# Mutating a nanobody against a PA2169 family protein

The target was a PA2169 family four-helix-bundle protein from Betaproteobacteria.

Target sequence: MNNEEIITALNHLIEICKDGEYGFNECARHTSTSGLSQVLQLRAVASQRAADELQALVQEHGGTPERHGSLIGAVHRGWVTVRSGLSSNDDLAMLEECERGEDRAEREYGKALGLELPEPVREVVIRQYESLISHHDQIRSLRDMRKAA

Starting nanobody, numbered sequentially rather than by an antibody scheme: EVQLVESGGGLVQPGGSLRLSCAASGVTSSDNIMGWFRQAPGKGREFVATHVLRSSSGRTNYADSVKGRFTISRDNAGNSVYLQMNSLRAEDTAVYYCLFIRRSSGYGAARAQYWGQGTQVTVSS

This is the structural model for those sequences.
């Protein structure tokens, strides 16, 4: 892959991370359960940190890092419900929204692994993918617990 | 060292079915990610499906172009991954590659990505 292709792939993942940062923060704001709010806030911080790391890689490859998520009017196929105004007292709906966002992020990281990324870049993307999978498992477990209740 | 062997490719008519298999050897962890990618002539390598083994409940993801037609699955030992491809279309013609990713048990361990040799799938009347 040339640098332009690498930069394009990284900027796409940055967009995914910034969308997640926004989505998890919004979900955290709309839940009345303080323990859940804290979990979602930590996930938003993790998304921000992941974006920061990818932005540094873009700069190392001579690119201009993406600084924002998707266009404001298109929050993002996995975070649509957050934009449409979730009820603050529906933790199950909140967790289902979070899982949709994690599904999309996991899929887009998976797509990036099919690219012929340079080893230092690939190592970062794999590590972030593994972290995303672990957090997705946590969100899914919390949602499933609420469905069973 | 992980080695991947794909099989099950071939020539099939539109609307037909094929089942791809990928056997992984040299696997020392039961916690891994396996998947399928494909490369059509003159195109880049395209995501098809992934399966996360032995995370909390097992999870699959599919490209939008194959949802409802393709199903990824694993054997009980988790060393093989399968792709059941139904309702095949001409645009599914590609070399299909198996992907294996060892989930690291620590930050010093090698996070290794392995690819198979590919198996040709041709959908033609």

All structures and mutation effects were inferred from computational predictions, and none was measured.

## Variant 1: I to L at position 33, R to P at 103, R to Y at 111

These mutations were predicted to impair binding severely. In the parent sequence, I33 (CDR1) lay against target Y129 and I133, R103 (CDR3) touched target I133 and hydrogen-bonded to S134, and R111 (CDR3) had no steady partner. The variant could not be placed reliably, perhaps because proline distorted CDR3.

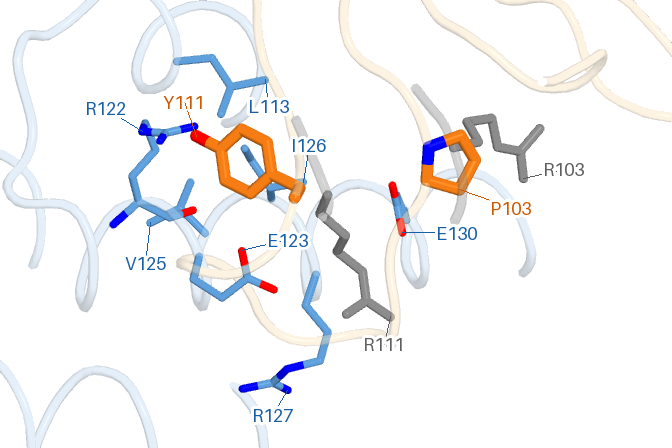
R to Y at 111 and R to P at 103, overlaid on the parent pose near target R122, I126 and E130 (old side chains gray, new orange, target blue). Here and below, any dashes link polar atoms that lie close in one sampled model; only those that persist from model to model count as bonds in the text.

## Variant 2: T to R at position 50, S to G at 55, S to N at 56

Computed binding went down sharply with these CDR2 mutations, leaving no dependable complex. Neither serine had a steady contact, and T50 only grazed target Y129. A long arginine may have crowded that spot.

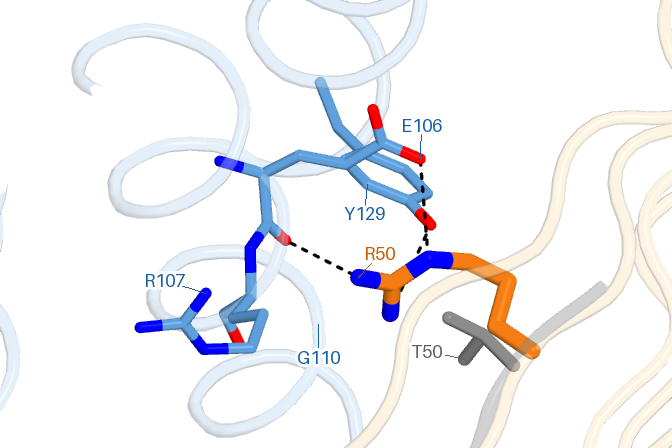
T to R at 50, with target E106, R107 and Y129.

## Variant 3: S to R at position 57, R to S at 59

This CDR2 swap underperformed in silico. Binder R59 had formed salt bridges with target E106 and D137 and hydrogen bonds with H136 and the I133 backbone; serine managed only a hydrogen bond to D137. Position 57 switched its hydrogen bond from target R140 to S141. New salt bridges from binder D64 and K67 to target R107 and D103, respectively, apparently did not compensate.

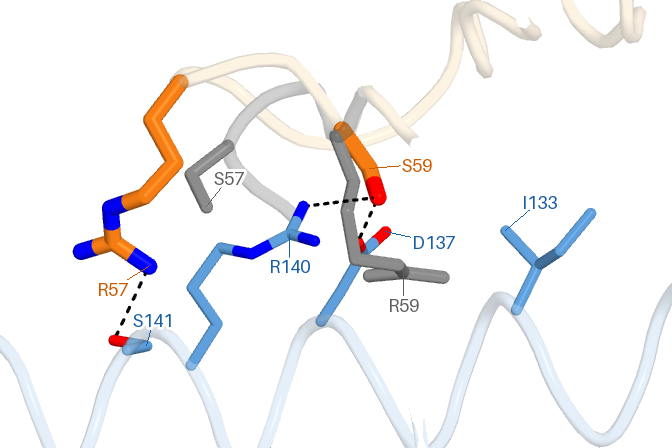
R to S at 59 and S to R at 57, with the parent overlaid on the new pose near target D137, R140 and S141.

## Variant 4: S to K at position 55, Y to V at 107

Predicted binding was essentially unchanged, and the parent sequence was retained. Neither the CDR2 nor the CDR3 position engaged the target steadily before or after, which probably explained the tolerance.

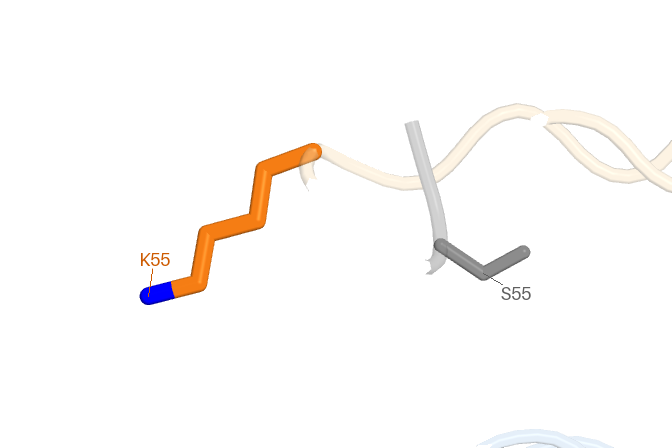
S to K at 55, with the parent overlaid on the new pose and no target residue close enough to draw.

## Variant 5: I to T at position 33, G to Q at 58, S to A at 104

This variant outperformed in silico and became the parent sequence. Binder T33 gave up target I133 but stayed against Y129 and added a hydrogen bond to it, which isoleucine's side chain cannot make. Q58 (CDR2) hydrogen-bonded through its backbone to target R140, while A104 (CDR3) only brushed target I126 and E130.

Elsewhere, binder R54 gained a salt bridge to target E130, S57 a hydrogen bond to target D137, and A112 a contact with target I126, although R103 lost its bond to target S134. No single mutation could be credited.

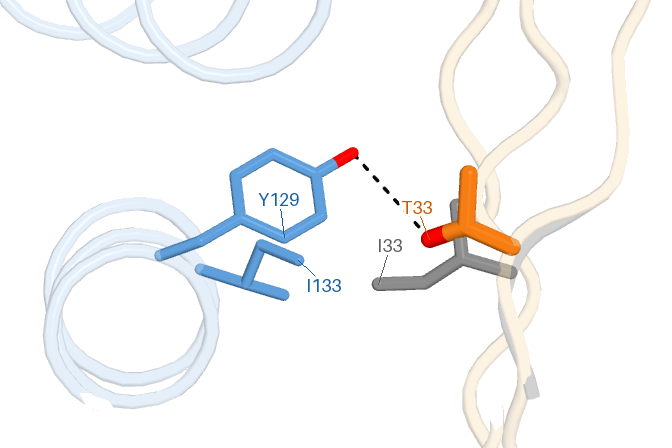
I to T at 33, with target Y129 and I133.

## Variant 6: T to L at position 33, S to Y at 57, A to N at 104

A large drop in computed binding followed, with no trustworthy placement. Leucine could not reproduce T33's hydrogen bond to target Y129, and tyrosine was possibly too bulky where S57 had bonded to target D137.

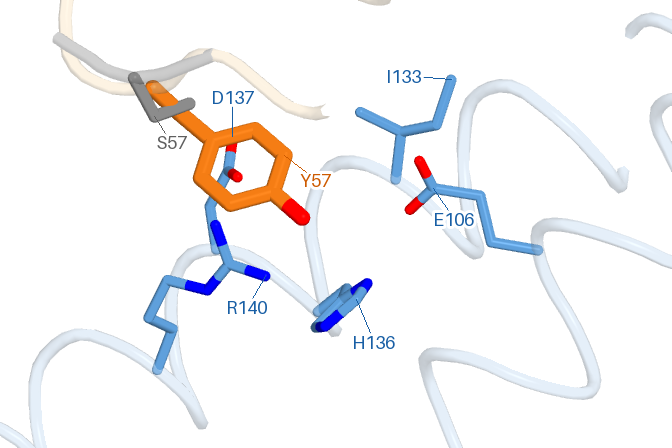
S to Y at 57, overlaid on the parent pose near target D137 and R140.

## Variant 7: T to V at position 33, V to P at 52, R to K at 59

The combination badly underperformed in silico, and its contacts were unresolved. Valine lacked the hydroxyl suited to target Y129, and proline may have bent CDR2 where V52 had met target I133. Lysine kept R59's charge but not its broad, multiply bonding guanidinium group.

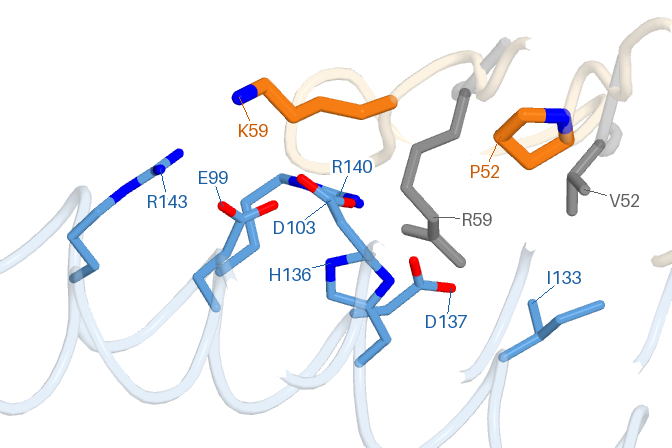
R to K at 59 and V to P at 52, with target I133, H136 and D137.

## Variant 8: R to F at position 59, R to K at 103, Q to P at 113

Computed binding fell steeply, and no convincing complex emerged. Phenylalanine could not replace R59's salt bridges. In CDR3, R103 had rested against target E130, and Q113 had hydrogen-bonded to target R122 and the L113 backbone, bonds that proline probably removed.

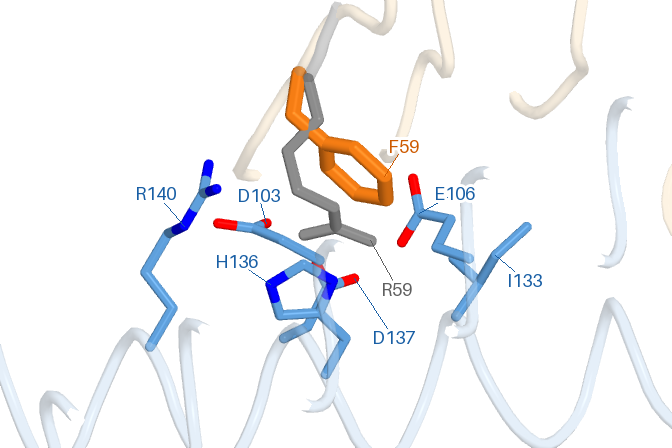
R to F at 59, overlaid on the parent pose near target E106, H136 and D137.

## Variant 9: R to Q at position 59, R to L at 103, A to R at 112

These changes were predicted to impair binding greatly, leaving the pose uncertain. They removed positive charges beside target E106, D137 and E130. They also put a large charged residue where A112 (CDR3) had met the target's hydrophobic I126, a plausible mismatch.

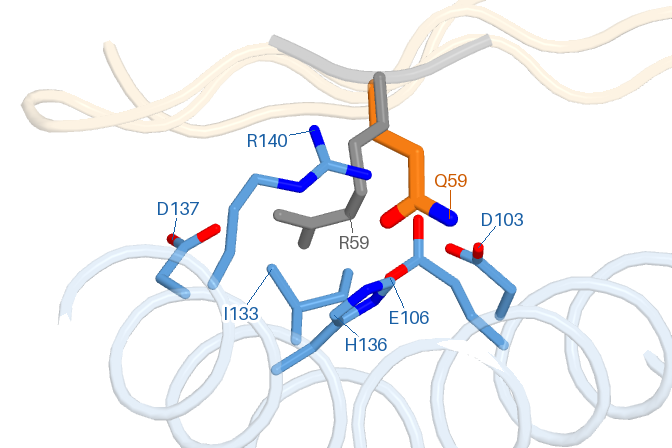
R to Q at 59, overlaid on the parent pose near target E106 and D137.

## Variant 10: R to V at position 54, R to N at 103

In silico, this pair underperformed by a wide margin and had no reliable pose. Both arginines had contacted target E130, R54 (CDR2) through a salt bridge. Losing both may have left that acid without a countercharge.

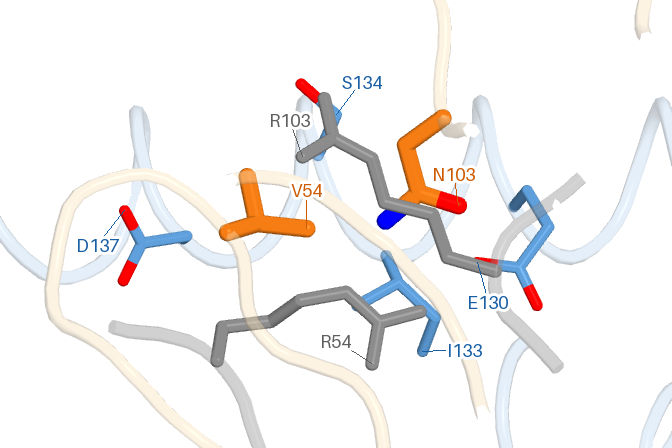
R to V at 54 and R to N at 103, with target E130, I133 and D137.

## Variant 11: T to I at position 33, R to I at 59

Computed binding went far down, with no settled interface. The starting nanobody had accommodated I33, so the likelier cause was a hydrophobic residue at 59 facing the target acids E106 and D137.

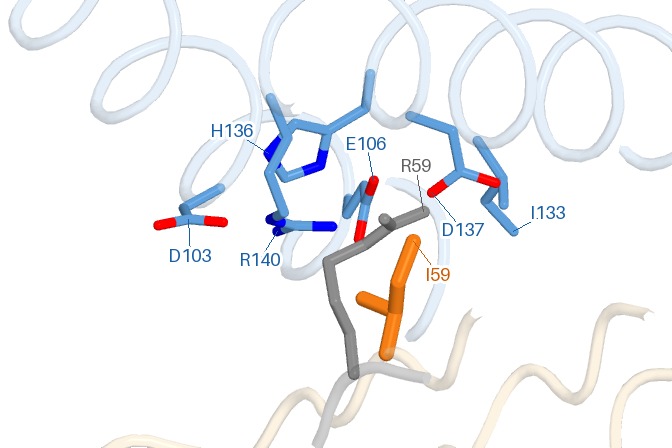
R to I at 59, with target E106, H136 and D137.

## Variant 12: R to T at position 54, R to K at 103

Together these mutations were predicted to improve binding, and both entered the parent sequence. Position 54 traded its salt bridge with target E130 and contact with I133 for a hydrogen bond and close contact with target D137. Binder K103 kept a positive charge against E130.

Binder S56 also gained a bond to D137 and V52 reached target E106, while Q58 lost its bond to target R140. The short hydroxyl-bearing CDR2 residues now gathered around one carboxylate, which plausibly outweighed the losses.

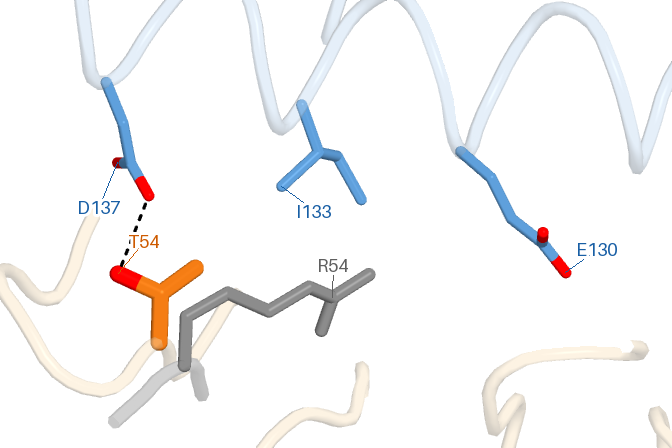
R to T at 54, with target E130, I133 and D137.

## Variant 13: L to S at position 53, K to R at 103

Computed binding held roughly level, so the parent sequence stayed. Position 53 (CDR2) had no steady contact either way, and R103 touched target E130 as lysine had, adding I133. This suggested that the preceding gain owed more to T54.

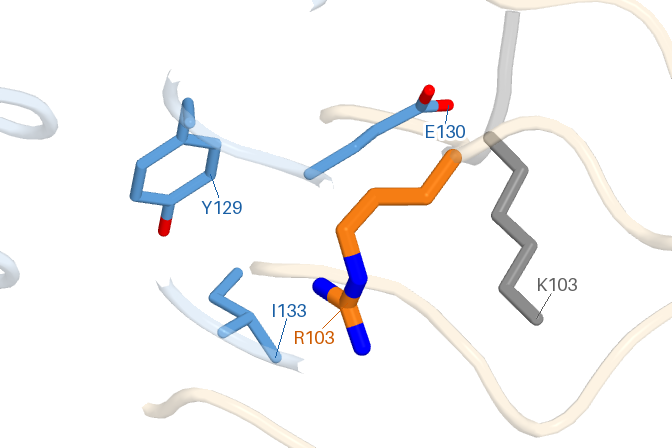
K to R at 103, with target Y129, E130 and I133.

## Variant 14: R to P at position 59, A to P at 104

The prolines were predicted to impair binding heavily, and the nanobody's position became uncertain. Besides removing R59's charge, they may have disturbed the backbone through which binder A104 had hydrogen-bonded to target E130.

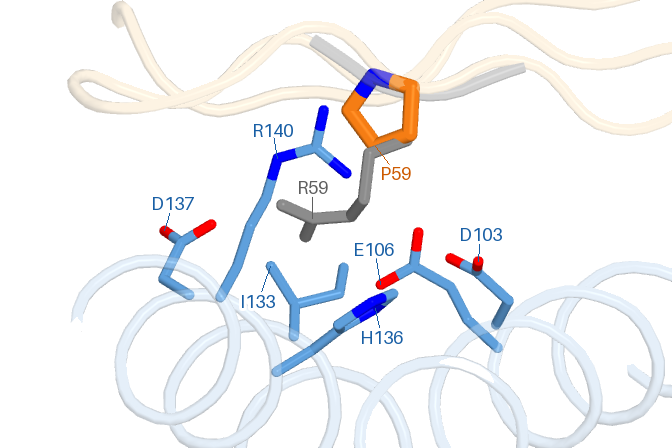
R to P at 59, overlaid on the parent pose near target E106 and D137.

## Variant 15: T to G at position 33, S to M at 56, S to A at 57

This variant strongly underperformed in silico and yielded no credible complex. Each mutation removed a hydroxyl, probably costing the hydrogen bonds from T33 to target Y129 and from both serines to target D137.

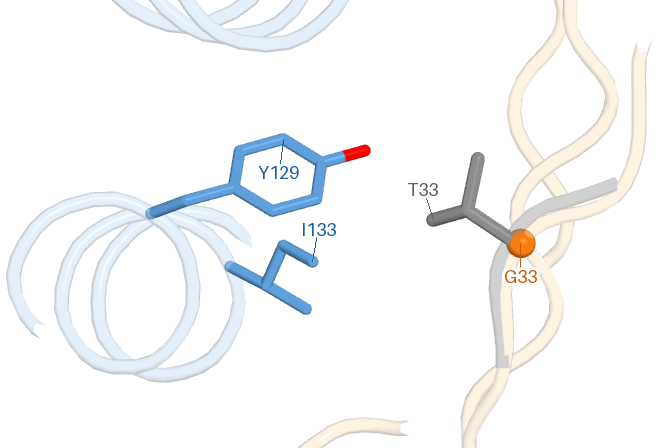
T to G at 33, overlaid on the parent pose near target Y129 and I133.

## Variant 16: Q to N at position 58, R to K at 59, S to G at 105

Computed binding dropped sharply, with no dependable pose. Binder Q58 and S105 (CDR3) had only skimmed target R140 and E130, respectively. Suspicion therefore fell on lysine, which may not span target E106, H136 and D137 as arginine did.

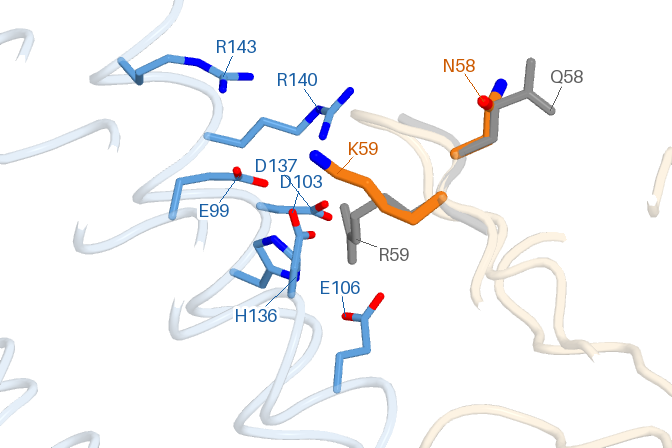
R to K at 59 and Q to N at 58, overlaid on the parent pose near target E106, D137 and R140.

## Variant 17: V to T at position 52, R to K at 59, A to I at 109

A severe loss of binding was predicted, and the interface was unresolved. Alongside the loss of R59, threonine added polarity where V52 had met target E106 and I133. Isoleucine may also have crowded CDR3, where A109 had touched target E123 and bonded through its backbone to target R122.

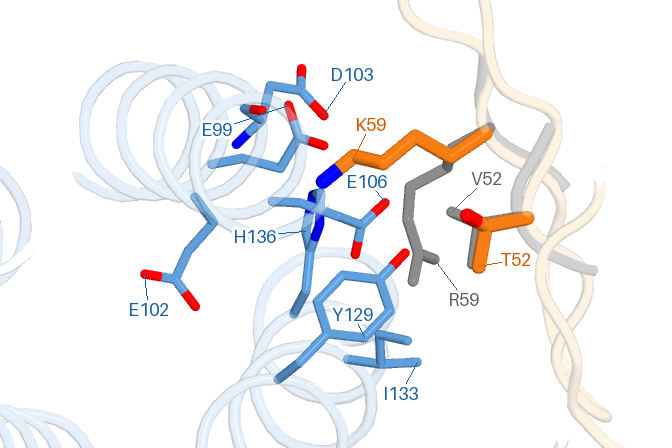
R to K at 59 and V to T at 52, overlaid on the parent pose near target E106, I133 and H136.

## The resulting design and what the target favors

Variant 12 was the best design, with a confidently modelled interface and computed binding far above the start. It carried T33, Q58 and A104 from variant 5, plus T54 and K103.

Final sequence: EVQLVESGGGLVQPGGSLRLSCAASGVTSSDNTMGWFRQAPGKGREFVATHVLTSSSQRTNYADSVKGRFTISRDNAGNSVYLQMNSLRAEDTAVYYCLFIRKASGYGAARAQYWGQGTQVTVSS

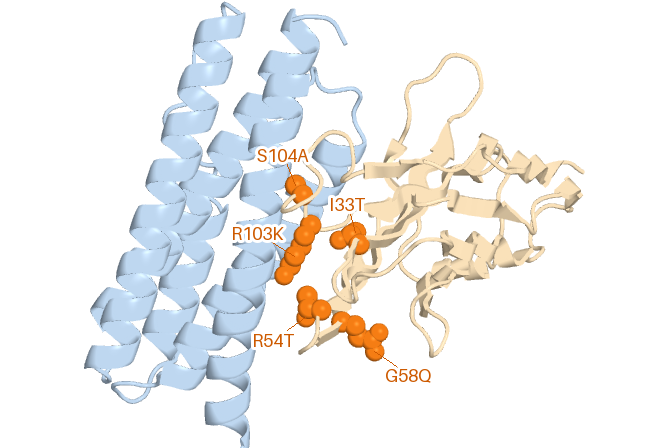
The final complex, with the target pale blue, the binder pale orange and the mutated side chains as orange spheres.

The predictions favored arginine at binder position 59, bridging target E106 and D137 despite the nearby positive R140. Every variant replacing it underperformed, even with lysine, although it was never mutated alone. They also favored small hydroxyl residues at 54, 56 and 57 around target D137, threonine at 33 against target Y129, and lysine or arginine at 103 beside target E130.

Nonpolar binder residues completed the modelled interface: V52 against target I133, I101 against L113 and Y129, and A112 against I126. Framework F37, F47 and W115 covered target R107, K111 and G114, but like I101 were never varied.

Judging from combined mutations, the predictions argued against prolines at contacting loop positions, bulky replacements at 57, 109 and 112, and removal of the hydroxyls facing target Y129 and D137.